# Substitutions in a minibinder against heme oxygenase

The target was a heme oxygenase from Xanthomonadaceae.

Target sequence: MRALMRDSLSVPDYVQVLRRHHAALAGWEQRESAWLHASGDADWRYQPRSPLLEQDLAALRATPPLPAPAPPLPDAGSRWGMLYVVEGARLGGRLIARQLRQRLPDAAPALSYFELGHADPACWRRFQQRLEQALPTPQSRQAAVDGARAMFAHFHTHFALETAA

Starting binder sequence: MSEKKKLLYELIDFLFEELKKESGDLKEVYDEAAAAFGYIGLFFFPEYSEAQNFANKLSEIVDKSKTYEEAKKEAKKELDKIV

Here is the predicted structure of the unmutated complex.
């Protein structure tokens, strides 16, 4: 992740960014597959991230790592909080994609993950409406907060790691 | 100005530009802004506590601000303190 701050960003550096994202997300998506499929409504549906990361890695002639285990759920109601963190990365992802296009034009064929929802800026608001419906009580909202903390720490663990190369 | 600070300034400008396209009301985009600051923090701050502090401070600024211009100005002032 910190490779994006280097003076000489390279395609191998970006491959590691993609591999760290895949490691963090694929196991969670596998565990939650049925729940994620059922989570949507007429206006918003979860879009799987690991297939996009796999597509991006393939475009750079790289392979995904082994998925990391999904973070433990603090409570069954915490799923919405973990999903909040994943959906919340859309805007941050578009910011990173903009930097990548400027600083590493050779990565342009491999921006499917980071540009998810670029053409659909209202996606977050539709998700937010779904999230509010799913969290009607203080108890459900607290469970979601606990899930969000767990998922954020999970991202930090996988994104902050310096690879041995 | 450090390269890290320059990049964060650019990201702040772009973030509020994108949020403004979604809603003219800053209050309606608070949660999306907060999530974006959390994610961005993971790129710029190696320690978890630093990433958390960045996200919390910038989210508080959005919560307290009445306009996008105020939020952008205050966010950059906060960056001057922590970067």
């Amino acid at each position: 992740m910190r490779a994006l701050m280097r003076d000489s960003l390279s395609v191998p550096d970006y491959v590691q960014v993609l591999r760290r994202h895949h490691a963090a997300l694929a196991g969670w998506e596998q565990r939650e597959s049925a729940w994620l499929h059922a989570s949507g409504d007429a206006d918003w549906r979860y879009q799987p991230r690991s297939p996009l990361l796999e597509q991006d890695l393939a475009a750079l002639r790289a392979t995904p790592p082994l998925p990391a285990p999904a973070p433990p759920l603090p409570d069954a109601g915490s799923r919405w909080g973990m999903l909040y963190v994943v959906e919340g990365a859309r805007l941050g992802g578009r910011l990173i994609a903009r930097q990548l296009r400027q600083r590493l034009p050779d990565a342009a064929p491999a921006l499917s993950y980071f540009e998810l929802g670029h053409a659909d800026p209202a996606c977050w608001r539709r998700f937010q409406q779904r999230l509010e419906q799913a969290l009607p009580t203080p108890q459900s909202r607290q469970a979601a907060v606990d899930g969000a903390r767990a998922m954020f720490a999970h991202f930090h663990t996988h994104f902050a790691l310096e690879t041995a190369a | 100005m450090s390269e890290k600070k320059k990049l964060l300034y650019e990201l702040i400008d772009f973030l509020f530009e994108e949020l403004k396209k979604e809603s003219g009301d800053l209050k309606e985009v608070y949660d999306e802004a907060a999530a974006a600051f959390g994610y961005i923090g993971l790129f710029f701050f190696p320690e978890y506590s630093e990433a958390q502090n960045f996200a919390n401070k910038l989210s508080e600024i959005v919560d307290k601000s009445k306009t996008y211009e105020e939020a952008k100005k205050e966010a950059k002032k906060e960056l001057d303190k922590i970067v």

All structures and outcomes described here were predicted by computation, and none was verified experimentally.

## Trial 1: p.Leu11Asn + p.Phe14His

Carrying p.Leu11Asn + p.Phe14His, the binder formed a far weaker predicted interaction than its parent, the starting design. In the binder's first helix, Leu11 and Phe14 had both rested against target Leu95. Asn11 still reached Leu95 and hydrogen-bonded to target Gln102, but His14 touched only target Arg98. Further along, binder Leu15, Glu18 and Leu19 lost contact with target Leu91. Polar side chains probably suited this hydrophobic surface poorly, and the pair was discarded.

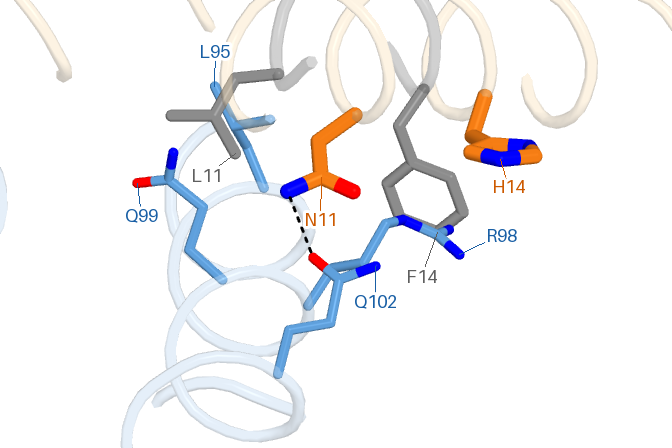
Substitutions p.Leu11Asn + p.Phe14His near target Leu95, Arg98, Gln99 and Gln102, with the old binder overlaid on the new pose (old side chains gray, new ones orange, target residues blue). Here and below, any dashes link polar atoms that lie close in one sampled model; some don't hold up in repeat predictions, and the text doesn't count them.

## Trial 2: p.Leu15Met + p.Leu42Ala

With p.Leu15Met + p.Leu42Ala, predicted binding came out stronger than for the parent. Met15, in the first helix, kept the leucine's contacts with target Leu91 and Leu95. In the second helix, Ala42 gave up target Phe152 but retained Phe155, His156 and Phe159, while binder Tyr39 gained contact with Phe155. A smaller residue may have let the helix settle against these aromatic rings, although neither substitution was tested alone. Both were carried forward.

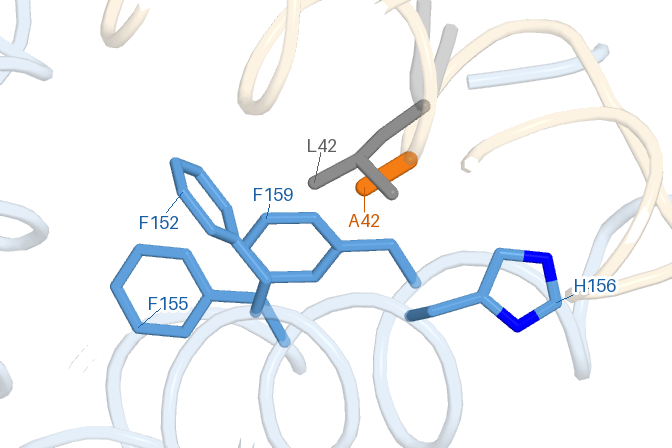
Substitution p.Leu42Ala beside target Phe152, Phe155, His156 and Phe159.

## Trial 3: p.Gly38Arg

Predicted affinity for the p.Gly38Arg variant went down. Gly38, in the binder's second helix, had only grazed target Phe152. Arginine packed against Phe152 and target Tyr84 and hydrogen-bonded to the latter, but binder Asp31 and Ala35 lost their backbone hydrogen bonds to that tyrosine. The long side chain apparently disturbed more than it added, so glycine stayed.

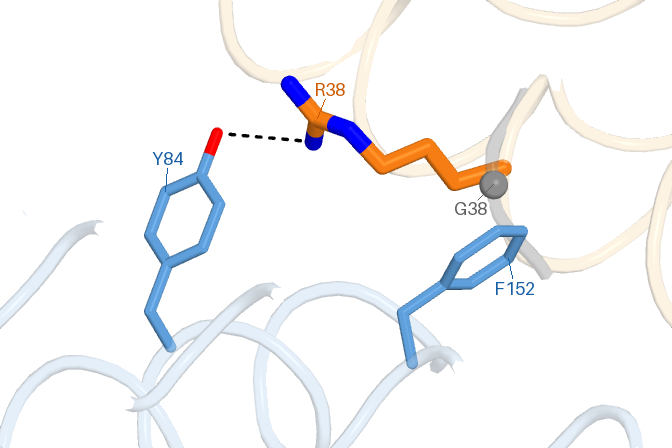
Substitution p.Gly38Arg beside target Tyr84 and Phe152.

## Trial 4: p.Phe43Leu

Edited by p.Phe43Leu, the binder was predicted to bind more strongly. Late in the second helix, Phe43 had contacted target Met1, Leu4, His21, Phe114 and Phe159. Leucine kept Met1 and Phe159 and exchanged the others for Ile96. Meanwhile, binder Leu11 also reached Ile96, and binder Phe44 picked up Leu4. The smaller hydrophobic side chain may have let its neighbours fit better. This variant became the parent.

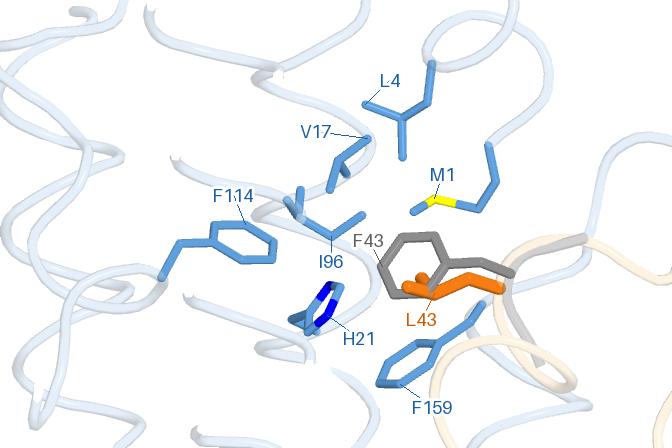
Substitution p.Phe43Leu among target Met1, Leu4, Val17, His21, Ile96, Phe114 and Phe159.

## Trial 5: p.Gly38Pro

For p.Gly38Pro, the predicted outcome was a large loss of affinity. Glycine had lain just within reach of target Phe152, whereas the proline variant could not be placed reliably on the target. Proline lacks a backbone amide hydrogen and may have distorted the second helix. Like arginine, it also added bulk where there seemed to be little room. It was rejected.

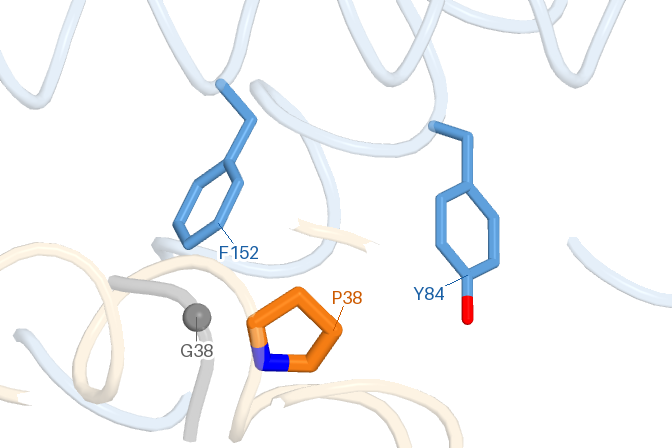
Substitution p.Gly38Pro with target Tyr84 and Phe152.

## Trial 6: p.Glu18Ile + p.Asp31Tyr

Carrying p.Glu18Ile + p.Asp31Tyr, the binder formed a stronger predicted interaction than the parent. In the first helix, Ile18 traded a salt bridge with target Arg94 for packing against that residue and target Leu91. In the second, Tyr31 kept the backbone hydrogen bond to target Tyr84 but lost the aspartate's bond to Gln128. Extra hydrophobic cover for Leu91 was a plausible cause, though the pair could not establish this. Both substitutions were kept.

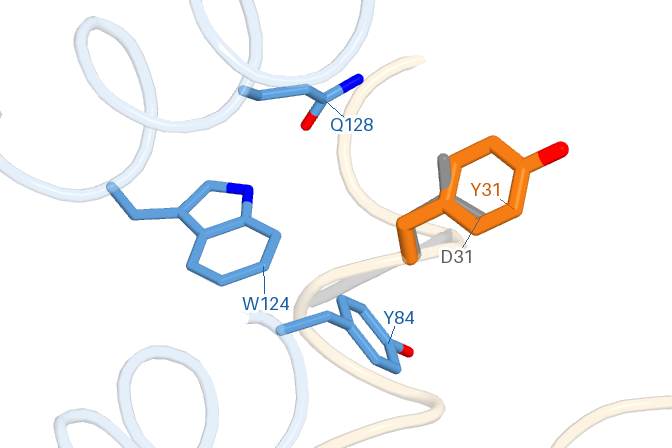
Substitution p.Asp31Tyr near target Tyr84, Trp124 and Gln128.

## Trial 7: p.Ile18Tyr + p.Ala35Ile

With p.Ile18Tyr + p.Ala35Ile, modelled binding came out far weaker than for the parent. Tyr18 preserved the packing on target Leu91 and Arg94 and added a hydrogen bond to Arg94, but binder Glu22 lost its salt bridge there. In the second helix, Ala35 had sat against target Tyr84 and Gly88. Isoleucine also reached target Trp124 and Phe152, yet the backbone bonds from binder positions 31 and 35 to Tyr84 disappeared. Either larger residue could have crowded the interface, and neither was kept.

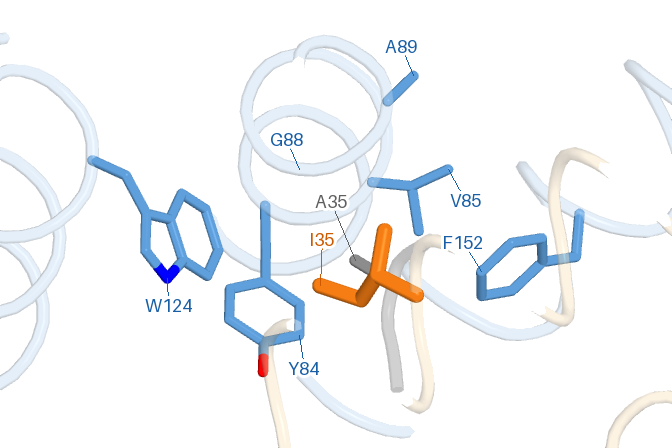
Substitution p.Ala35Ile among target Tyr84, Val85, Gly88, Ala89, Trp124 and Phe152.

## Trial 8: p.Tyr39Leu + p.Phe45Lys

Predicted affinity for the p.Tyr39Leu + p.Phe45Lys variant fell steeply. Tyr39, in the second helix, had hydrogen-bonded to target His21 and packed against Ala89, Gly92, Phe155 and Phe159. Phe45, in the following loop, had made a backbone hydrogen bond to target His156. The variant had no dependable binding pose and was dropped. Leucine could supply neither the tyrosine's reach nor its hydroxyl, a likely cause, although Lys45 may have contributed.

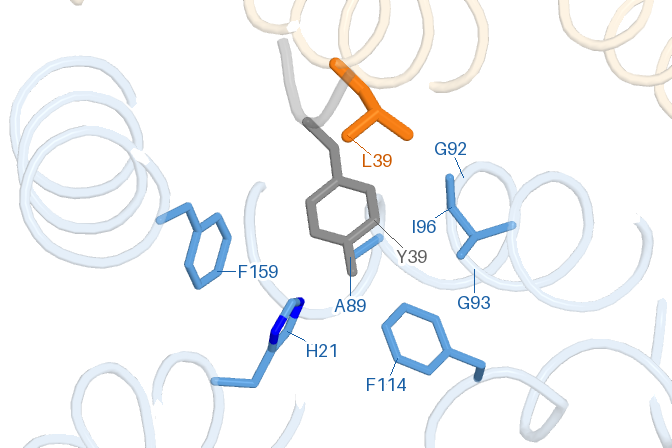
Substitution p.Tyr39Leu, overlaid on the parent's pose, among target His21, Ala89, Gly92, Gly93, Ile96, Phe114 and Phe159.

## Trial 9: p.Glu32Arg + p.Ala35Gly

Edited by p.Glu32Arg + p.Ala35Gly, the binder was expected to bind far less strongly. In the second helix, Arg32 kept the glutamate's packing on target Leu91 and Trp124 but brought a positive charge close to target Arg94. Gly35 only brushed target Tyr84 and Gly88, losing the alanine's packing and backbone hydrogen bond. Repulsion, poorer packing and a more flexible helix could all have contributed. The parent was retained.

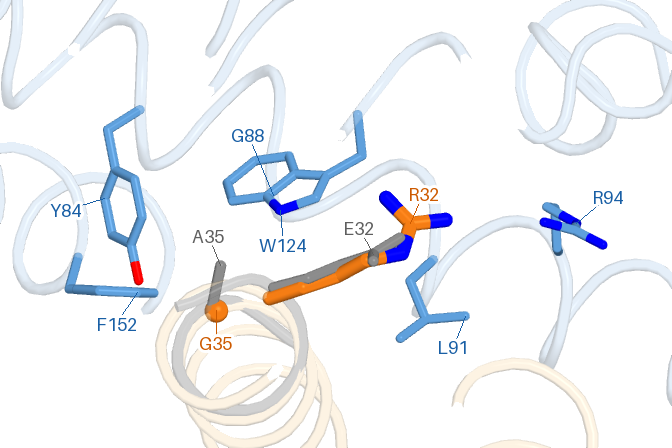
Substitutions p.Glu32Arg + p.Ala35Gly near target Tyr84, Gly88, Leu91, Arg94, Trp124 and Phe152.

## Trial 10: p.Glu32Asp

For p.Glu32Asp, the predicted outcome was a loss of affinity. Aspartate still packed on target Trp124 and gained a hydrogen bond to it and a salt bridge with target Arg125, but no longer reached Leu91. The new polar contacts apparently did not repay the lost packing, and aspartate also favors helices less. Glu32 stayed, seemingly offering both a suitable length and a suitable charge.

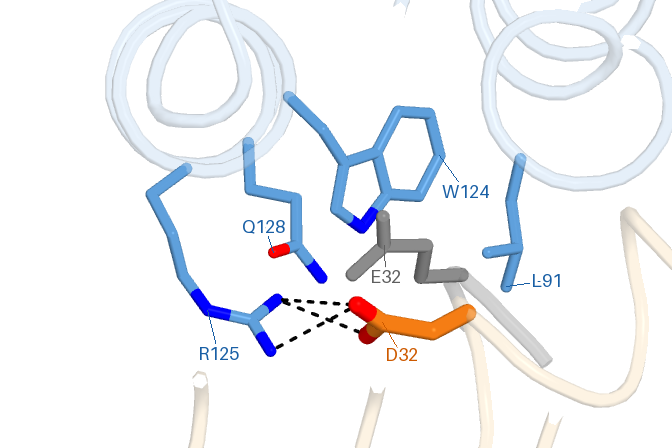
Substitution p.Glu32Asp near target Leu91, Trp124, Arg125 and Gln128.

## Trial 11: p.Tyr31Trp

Carrying p.Tyr31Trp, the binder formed a predicted interaction that roughly matched the parent's. Tryptophan preserved the backbone hydrogen bond to target Tyr84 and added packing against it. That extra contact appeared to be worth little, and Tyr31 remained.

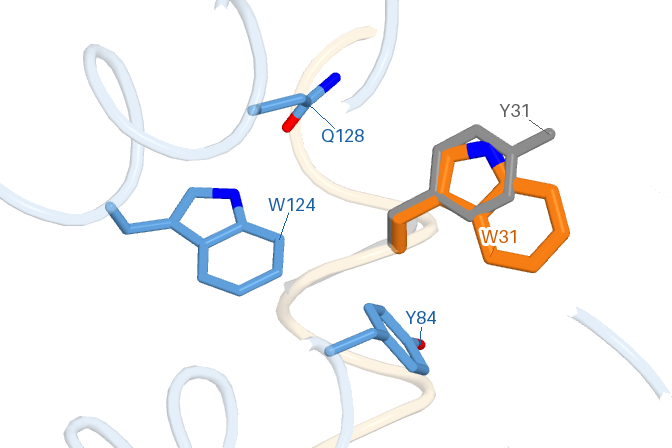
Substitution p.Tyr31Trp near target Tyr84, Trp124 and Gln128.

## Trial 12: p.Phe14Gln + p.Tyr31Ser

With p.Phe14Gln + p.Tyr31Ser, computed binding came out weaker than for the parent. Like histidine earlier, Gln14 kept target Arg98 but lost Leu95. Ser31 hydrogen-bonded to target Trp124 and Gln128, while the backbone bonds from binder positions 31 and 35 to target Tyr84 were lost. Either change might have been responsible, and the pair was set aside.

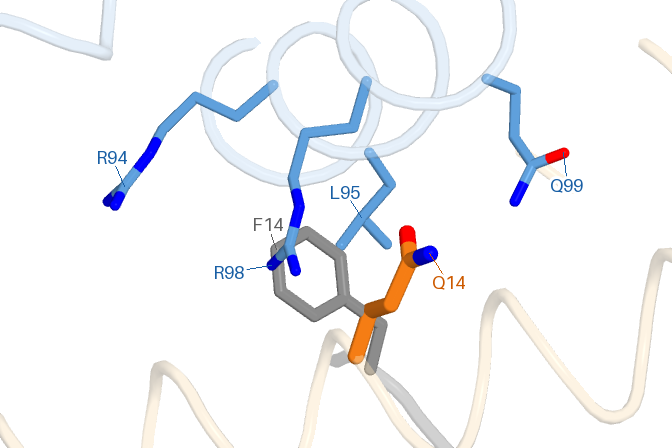
Substitution p.Phe14Gln near target Arg94, Leu95, Arg98 and Gln99.

## Trial 13: p.Glu3Leu

Predicted affinity for the p.Glu3Leu variant dropped sharply. At the start of the first helix, Glu3 had lain near the similarly charged target Asp7. Leucine removed that pairing and packed against target Met5, Arg6 and Asp7, while binder Leu7 lost contact with Met5. These modest changes did not explain so large a loss. Glu3 was retained.

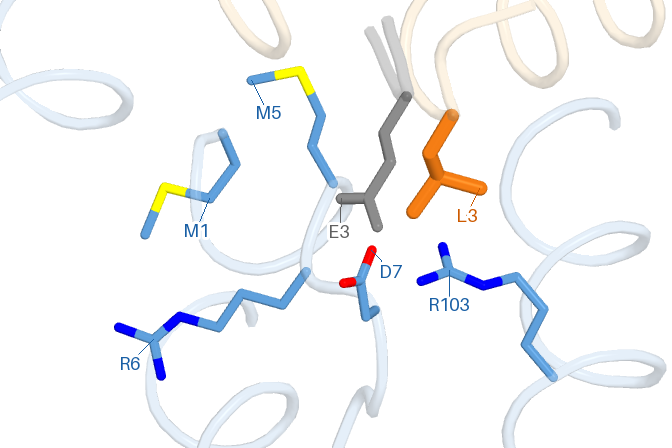
Substitution p.Glu3Leu near target Met1, Met5, Arg6, Asp7 and Arg103.

## Trial 14: p.Glu47Ser

Edited by p.Glu47Ser, the binder was predicted to bind about as strongly as before. Glu47, in the loop after the second helix, had scarcely met target His156. Serine made a backbone hydrogen bond to it, and binder Tyr48 gained a bond to the backbone of target Arg149. Such bonds may add little where water competes for them. The parent was unchanged.

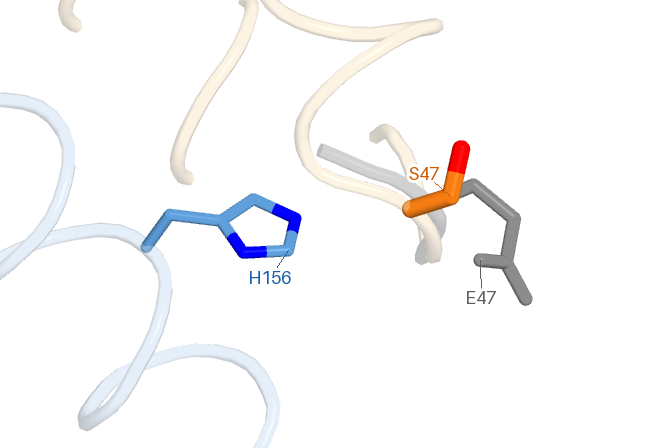
Substitution p.Glu47Ser beside target His156.

## Trial 15: p.Tyr31Ser

For p.Tyr31Ser, the predicted outcome was essentially no change in affinity, and tyrosine was kept. Serine maintained the backbone hydrogen bond to target Tyr84 and added a bond to Gln128. Since serine, tyrosine and tryptophan performed alike, this side chain seemed to matter little. The comparison pointed to p.Phe14Gln as the main liability in trial 12 and suggested, less directly, that p.Glu18Ile drove the gain in trial 6.

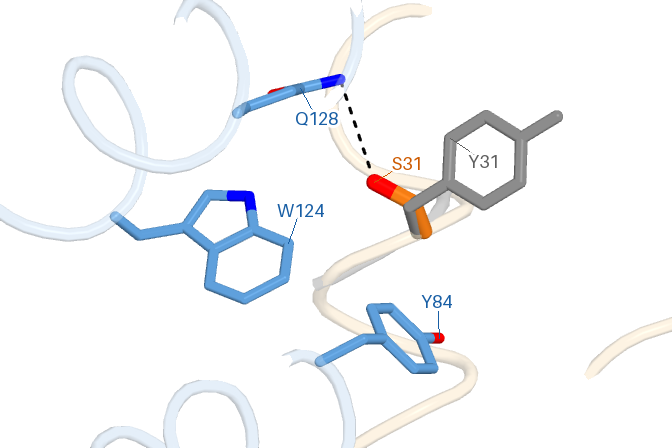
Substitution p.Tyr31Ser near target Tyr84, Trp124 and Gln128.

## The final design

The best design came from trial 6 and carried p.Leu15Met + p.Glu18Ile + p.Asp31Tyr + p.Leu42Ala + p.Phe43Leu. Its predicted binding was far stronger than that of the starting design, and its interface was modelled with confidence.

Final binder sequence: MSEKKKLLYELIDFMFEILKKESGDLKEVYYEAAAAFGYIGALFFPEYSEAQNFANKLSEIVDKSKTYEEAKKEAKKELDKIV

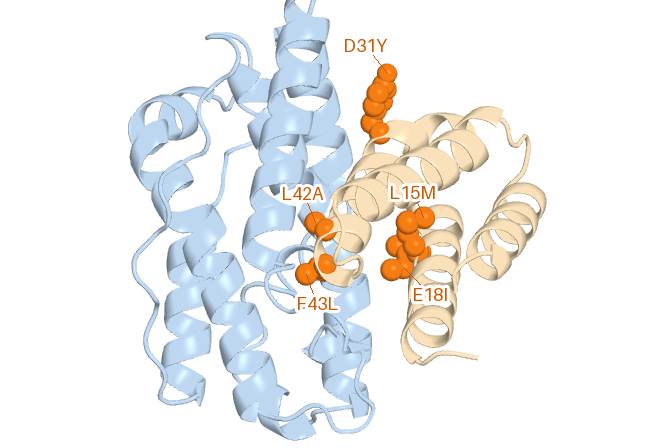
The final complex, with the target pale blue, the binder pale orange and side chains that differ from the start as orange spheres.

## What the predictions favor

Along the binder's first helix, the predictions favored hydrophobic residues over target Leu91, Leu95 and Ile96: Leu11, Phe14, Met15, Ile18 and Leu19. Binder Glu22 supplied a salt bridge to target Arg94 at the edge of this patch.

In the second helix, they favored close fit over bulk. The best design had Ala35 against target Tyr84 and Gly88, Gly38 near target Phe152, Ala42 against target Phe155 and His156, and Leu43 against target Ile96 and Phe159. Binder Tyr39 appeared to anchor the helix through target His21, while binder Glu32 spanned target Leu91 and Trp124. Binder positions 31 and 47 tolerated change, and the contacts to target His156 from the loop were made through backbone hydrogen bonds.

The predictions argued against leucine at binder position 3, aspartate at 32, and arginine or proline at 38. Evidence from paired substitutions also discouraged polar residues at 11 and 14, tyrosine at 18, a positive charge at 32, and replacing Ala35 or Tyr39. Added hydrogen bonds and salt bridges were no guarantee of better predicted affinity, especially when they came at the expense of existing packing.